# Designing a minibinder for IF-3

The target is bacterial translation initiation factor IF-3.

Target sequence: MEDREVRINNRIRAREVRLIGVEGEQLGIVPFFEALRKAEEYGLDLVEVGSNANPPVCRIMDYGKFKYQRKKKQQEARRNQVVSQLKEVKIRYKTDEHDLQTKIRQARGFLMDGHKVKFLMYFRGREVAFVNLGHQTMERVAAEMMDVATLDKPPKMEGRQLAMYLASKGVVKRRPEGTDAEDED

Starting binder: HPLSPAERARRERRRRFLLQLIEIMVRERGDRFTEDDVLDQVEIFDVMFDEDFDREEALAFWERLRRR

Structure prediction before any mutation:
């Protein structure tokens, strides 16, 4: 939902709190007013960061900074939030390898953004005789994308078009340039 | 760039603290502590410590506790 209630200072309704210090150290269970006084000594706020616990978990920290960072992270999540859409990618049964890889890269981008992809292969006139080659191409394309997608519907003729549907495995966050967070390279 | 030993230790302590908090909340609230509550707690930790805590790990831990 929107911002969960984060109570601070005198809005906290508890006689005792589980106190976390400025550096994240656990200071144990203390009387509320002792925790509040300690926050005031640092010129900071007492922030209820774990309301579901009894006693509630509170931390001494700068609430203004917390609010700003929370808003910033929520804005980043909203920008990265994907409204799942069905994206179409058109190929031919005789598409050369370079063009096919370009289409595959396009589809991977859509799948990594959380979309579904419909591959369409239109057969012109008597080209319907090459449907078997079309199936082979579609199966190869699907195999190259199983790291980011699941096969929603296998290749099947829909009128004069061969269609295949891939569903995203979820939004894939790209790592910022120059960050070395794990063996995700 | 690998993290310094001190930074790794700090992140590990915070990770353990998050899991400990989930355990306490499950003990105190039982079924009233939901998946959404786990994710909300992770979000608060992300912001509070400016980290990216492992949501899958937190949820898997919560699920194990519920089955006990």
């Amino acid at each position: 939902m929107e911002d969960r209630e984060v109570r601070i200072n005198n809005r906290i309704r508890a006689r005792e709190v589980r106190l976390i210090g400025v550096e994240g150290e656990q200071l144990g269970i203390v009387p509320f007013f002792e925790a509040l006084r300690k926050a005031e000594e640092y010129g900071l706020d007492l922030v209820e960061v774990g309301s579901n616990a009894n006693p509630p978990v509170c931390r001494i920290m700068d609430y203004g900074k917390f609010k700003y960072q929370r808003k910033k992270k929520q804005q980043e999540a909203r920008r990265n939030q994907v409204v799942s859409q069905l994206k179409e990618v058109k190929i031919r049964y005789k598409t050369d390898e370079h063009d096919l890889q370009t289409k595959i890269r396009q589809a991977r981008g859509f799948l990594m953004d959380g979309h579904k992809v419909k591959f369409l292969m239109y057969f012109r006139g008597r080209e319907v005789a090459f449907v078997n080659l079309g199936h082979q191409t579609m199966e190869r394309v699907a195999a190259e994308m199983m790291d980011v997608a699941t096969l929603d519907k296998p290749p099947k003729m829909e009128g004069r078009q061969l269609a295949m549907y891939l569903a995203s495995k979820g939004v894939v966050k790209r790592r910022p340039e120059g960050t070395d967070a794990e063996d995700e390279d | 760039h690998p993290l310094s030993p001190a930074e790794r230790a700090r992140r590990e302590r915070r990770r353990r603290f998050l899991l400990q908090l989930i355990e306490i909340m499950v003990r105190e609230r039982g079924d009233r502590f939901t998946e959404d509550d786990v994710l909300d707690q992770v979000e608060i930790f992300d912001v509070m410590f400016d980290e990216d805590f492992d949501r899958e790990e937190a949820l898997a831990f919560w699920e194990r506790l519920r089955r006990r």

All structures and binding effects here are model predictions, and experiments might show otherwise.

## 1. F17->M and Q20->L

Are the binder edits F17->M and Q20->L likely to hurt the interaction? Yes, they are predicted to hurt it badly. In the binder's first helix, F17 rests against target I20 and Q26, while Q20 only grazes target Q26. The variant has no reliable docked pose. Losing the flat aromatic ring may matter, but either edit could be responsible.

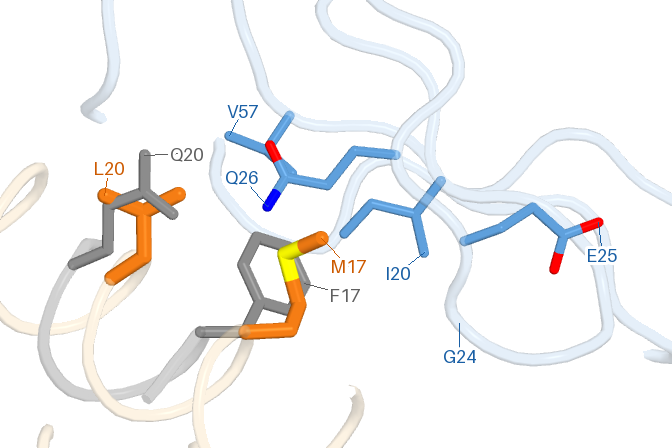
F17->M and Q20->L near target I20 and Q26, with old side chains gray, new ones orange and target residues blue. The close-ups each come from a single predicted structure, whose polar contacts are dashed; the description keeps to bonds found in a majority of the models.

## 2. Q20->R and V47->L

How would binding shift with Q20->R and V47->L? It would likely weaken sharply. V47, in the binder's second helix, nestles against F66, Q69 and R70 on a target helix. The variant cannot be placed with confidence. The longer leucine may crowd that spot, though the added positive charge at binder position 20 could also contribute.

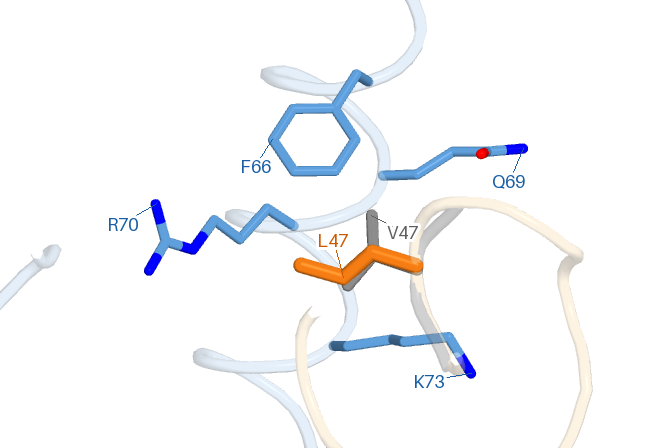
V47->L, laid onto the earlier design's pose, beside target F66, Q69, R70 and K73.

## 3. D46->E and F49->Y

Is binding enhanced by D46->E and F49->Y? Yes, the prediction improves, and this design becomes the running best. Both sit in the second helix. D46 scarcely reaches target K73, whereas the longer glutamate lies against it and forms a salt bridge. F49 touches target G24 and R59; tyrosine keeps the G24 contact and can use its hydroxyl to hydrogen-bond to that backbone. Meanwhile, binder D50 loses its bridge to K73, and binder D40 gains one to target R70.

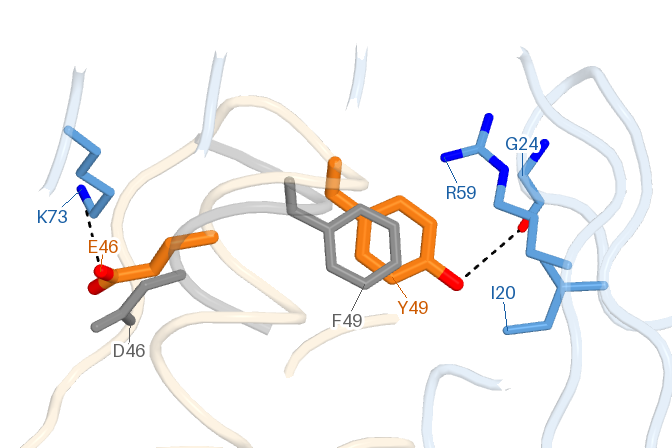
F49->Y and D46->E with target G24, R59 and K73.

## 4. L21->I and E43->W

Does the variant with L21->I and E43->W show enhanced affinity over the running best? No, predicted affinity is greatly diminished. Binder L21 leans on target V57, and binder E43 forms a salt bridge with target R70 and a hydrogen bond with Q74. No dependable pose remains. Tryptophan cannot supply that bridge, and isoleucine branches differently from leucine, so both are suspects.

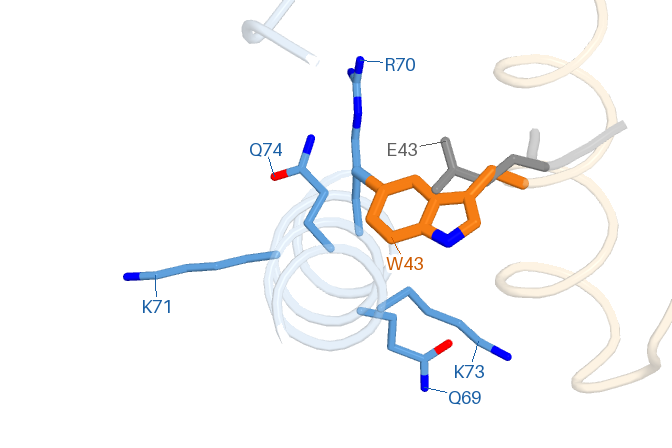
E43->W near target R70, K73 and Q74.

## 5. F17->E and E28->Y

Would F17->E and E28->Y leave the binder binding any differently? Yes, it is expected to bind far more weakly. Glutamate puts a charge where the binder's ring covers hydrophobic target I20, and tyrosine adds bulk where binder E28 brushes target N52 and N54. The pose becomes uncertain, and the two effects cannot be separated.

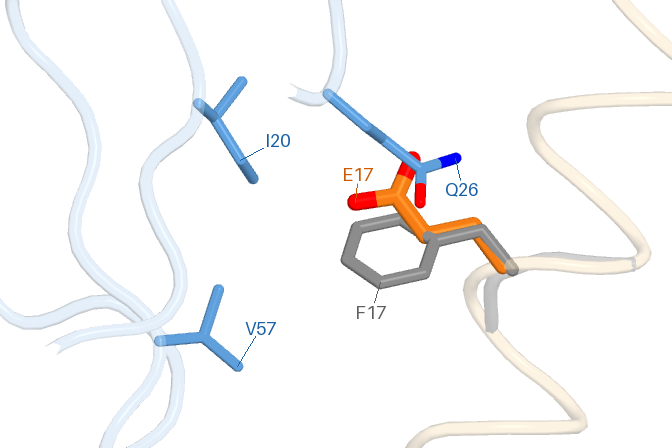
F17->E, laid onto the earlier design's pose, near target I20, Q26 and V57.

## 6. D40->E

Does binding get worse or better with D40->E? Better, most likely, and the edit is carried forward. Binder D40, in the second helix, already pairs with target R70. Glutamate keeps that salt bridge and also rests against target R4. Since the charge is unchanged, the extra reach probably explains the gain.

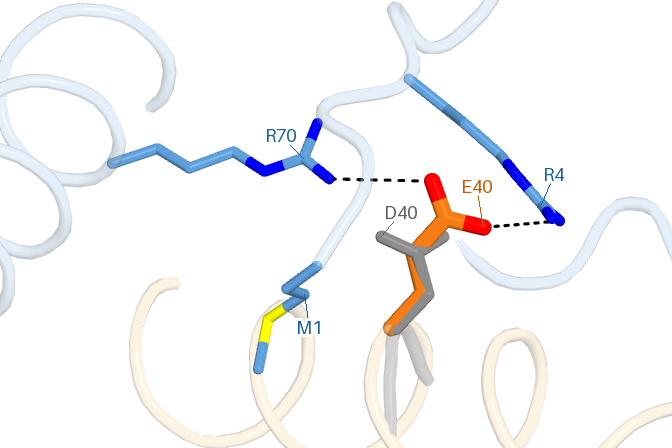
D40->E with target R4 and R70.

## 7. D37->M and M48->L

Are D37->M and M48->L likely to hurt the interaction? Yes, the predicted damage is severe. Binder D37 now barely meets target N52, but binder M48 lies among target V49, M61 and F66 and makes a backbone hydrogen bond to R59. The variant finds no convincing pose. Branched leucine may fit this hydrophobic patch less well than flexible methionine, although it is not tested alone.

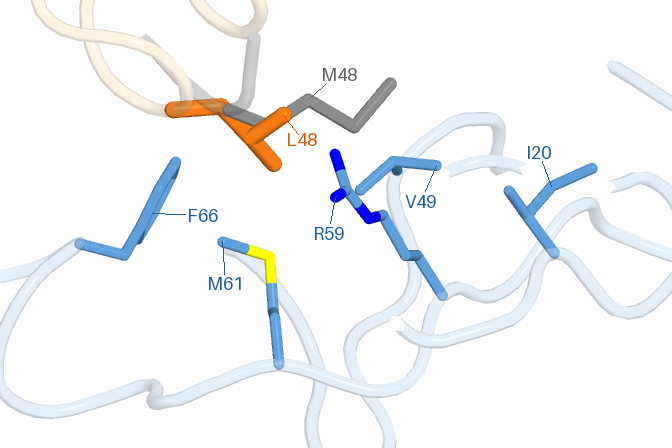
M48->L among target V49, R59, M61 and F66.

## 8. Q20->E and E28->Q

How would binding shift with Q20->E and E28->Q? It would probably strengthen, making this the running best. Binder position 20 has no lasting target contact before or after. At binder position 28, glutamine turns a glancing touch into close contact with target N54 and a hydrogen bond to its backbone. An amide can donate a hydrogen bond where a carboxylate cannot, a plausible explanation, though Q20->E may help too.

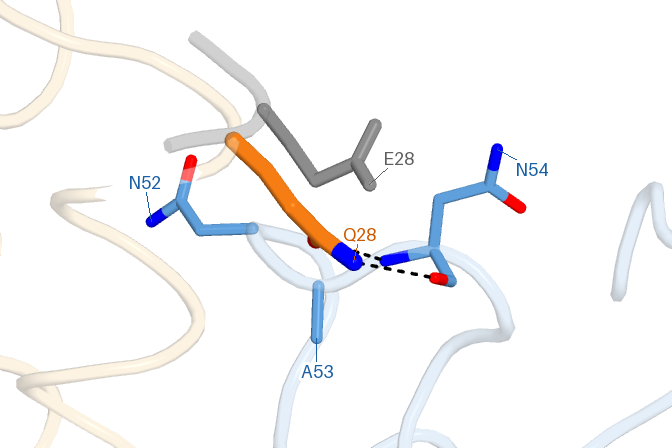
E28->Q beside target N52, A53 and N54.

## 9. E43->Y

Is binding enhanced by E43->Y? No, it is predicted to be diminished. Tyrosine still touches target R70 and hydrogen-bonds to Q74, and it adds contact with K73, but the salt bridge to R70 disappears. Binder E40 loses its bridge to R70 too, and binder I44 slips off target F66. This single edit suggests that negative charge is worth more here than added surface.

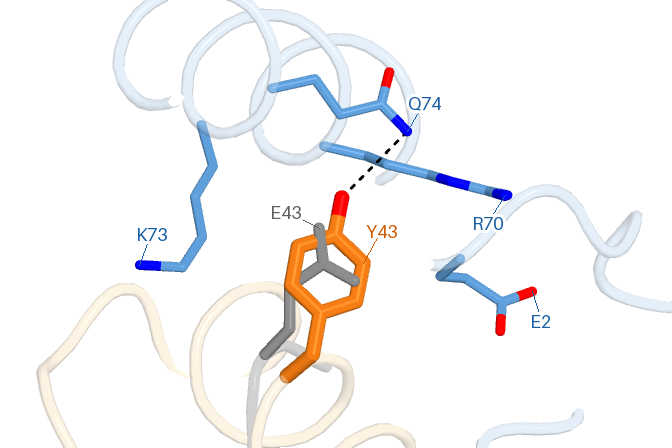
E43->Y with target R70, K73 and Q74.

## 10. Q28->L and I44->V

Does the variant with Q28->L and I44->V show enhanced affinity? No, the modelled affinity falls steeply. Leucine's side chain cannot make binder Q28's hydrogen bond to target N54, and valine trims binder I44 where it meets target V49 and F66. Either loss might explain why no trustworthy pose emerges.

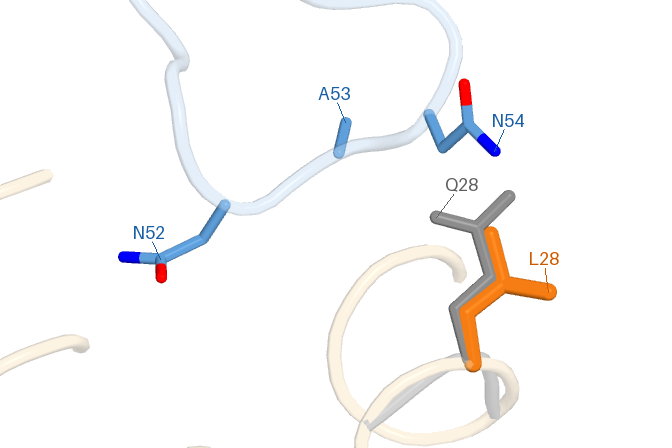
Q28->L, laid onto the earlier design's pose, beside target N52, A53 and N54.

## 11. R16->E and F45->W

Would R16->E and F45->W leave the binder binding any differently? No, predicted binding is essentially the same, and neither edit is kept. Binder position 16 stays clear of the target. In the second helix, F45 has no steady contact, while the larger tryptophan reaches target I20 and V49. Binder M48 trades contact with target F66 for R59. The contacts do not settle why the added surface brings no gain.

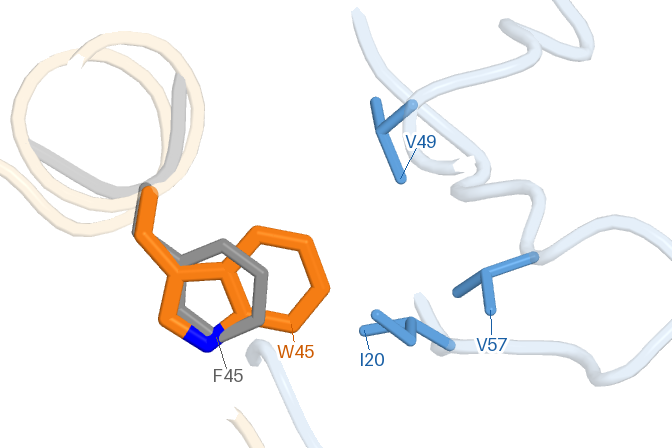
F45->W near target I20, V49 and V57.

## 12. R29->F and E43->R

Does binding get worse or better with R29->F and E43->R? Much worse, most likely. Phenylalanine cannot replace the hydrogen bond from binder R29 to target N52. Arginine at binder position 43 sets a positive charge beside target R70, where repulsion could replace attraction. No reliable pose is found, and both edits may contribute.

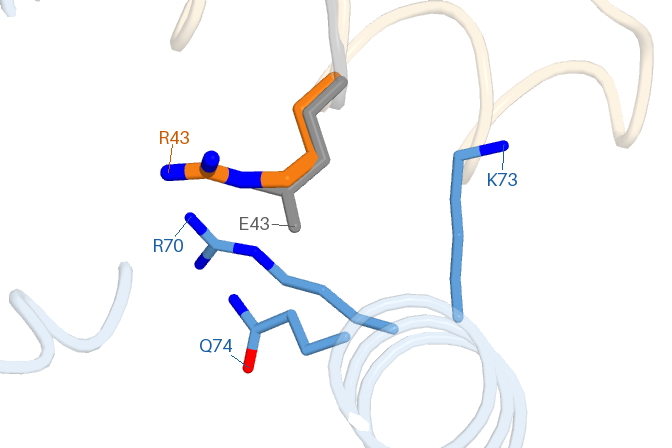
E43->R, laid onto the earlier design's pose, near target R70, K73 and Q74.

## 13. F17->Y, F45->W and E51->Q

Are F17->Y, F45->W and E51->Q likely to hurt the interaction? No, they should actually help, and all are carried forward. Tyrosine preserves the ring against target I20 and Q26, tryptophan again reaches target I20 and V49, and binder loop position 51 stays out of contact. Binder I24, V47 and M48 gain contacts with target R18, K73 and R59, respectively. F45->W brings no gain alongside R16->E in design 11, so the credit here belongs to the combination.

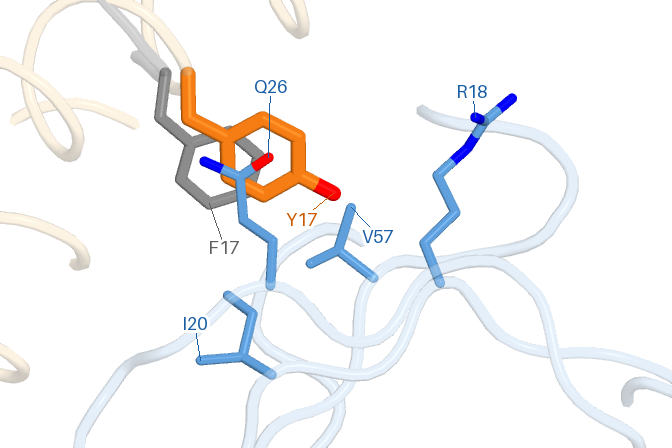
F17->Y near target R18, I20 and Q26.

## 14. D37->S and V47->M

How would binding shift with D37->S and V47->M? It would likely weaken a great deal. Serine grazes target N52 as aspartate does, and methionine touches the same target residues as valine: F66, Q69, R70 and K73. Yet binder E40 and E43 both lose their salt bridges to R70. The longer methionine may displace that arginine, though removing D37's charge could also matter.

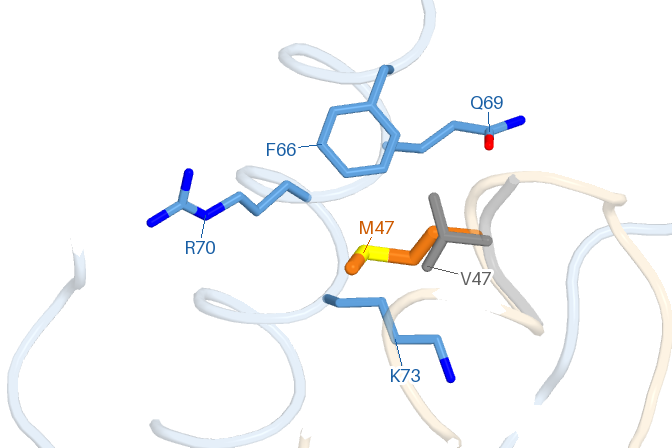
V47->M against target F66, Q69, R70 and K73.

## 15. Q28->S and V47->Y

Is binding enhanced by Q28->S and V47->Y? No, the prediction is greatly diminished. Serine is probably too short for binder Q28's hydrogen bond to target N54, and tyrosine puts a large ring where compact V47 meets the target helix. The docking becomes unreliable, and neither edit can be singled out.

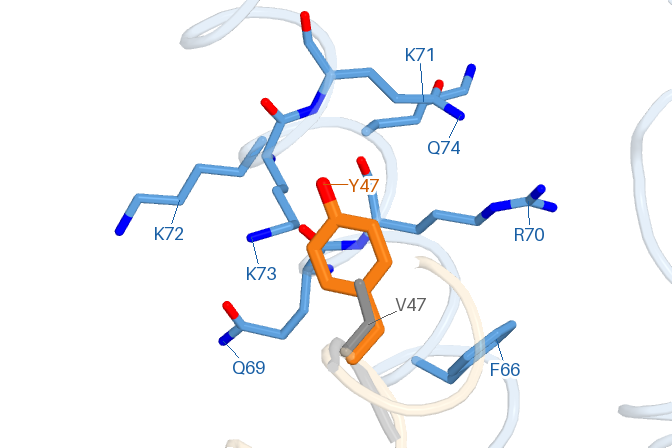
V47->Y, laid onto the earlier design's pose, against target F66, Q69, R70 and K73.

## The overall best design

Design 13 is the overall best, with a confidently modelled interface and far better predicted binding than the start. It carries F17->Y, Q20->E, E28->Q, D40->E, F45->W, D46->E, F49->Y and E51->Q.

Final binder: HPLSPAERARRERRRRYLLELIEIMVRQRGDRFTEDDVLEQVEIWEVMYDQDFDREEALAFWERLRRR

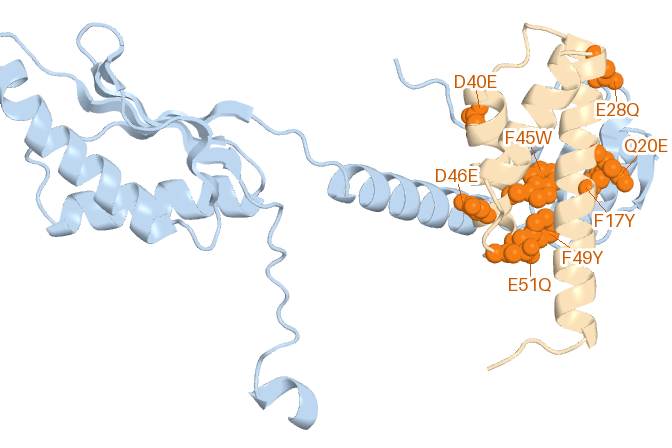
The final complex, with the target pale blue, the binder pale orange and side chains that differ from the start as orange spheres.

## What this target wants

The predictions favor hydrophobic side chains over target I20, V49, V57, M61 and F66, supplied by an aromatic ring at binder position 17 and by L21, I44, W45 and M48. They also favor glutamates at binder positions 40, 43 and 46, facing target R70 and K73. Single edits support the longer acid at 40 and the negative charge at 43; other preferences are inferred from combined edits.

Around this core, the favored binder offers hydrogen bonds: Q28 and R29 to the target's N52–N54 loop, Q41 to the backbone of target V49, and Y49 to that of target G24.

The predictions argue against enlarging binder V47, since every design with a larger residue there fares far worse. They also discourage losing the ring at 17, the acid at 43 or the amide at 28, and suggest caution in reshaping L21, I44 or M48.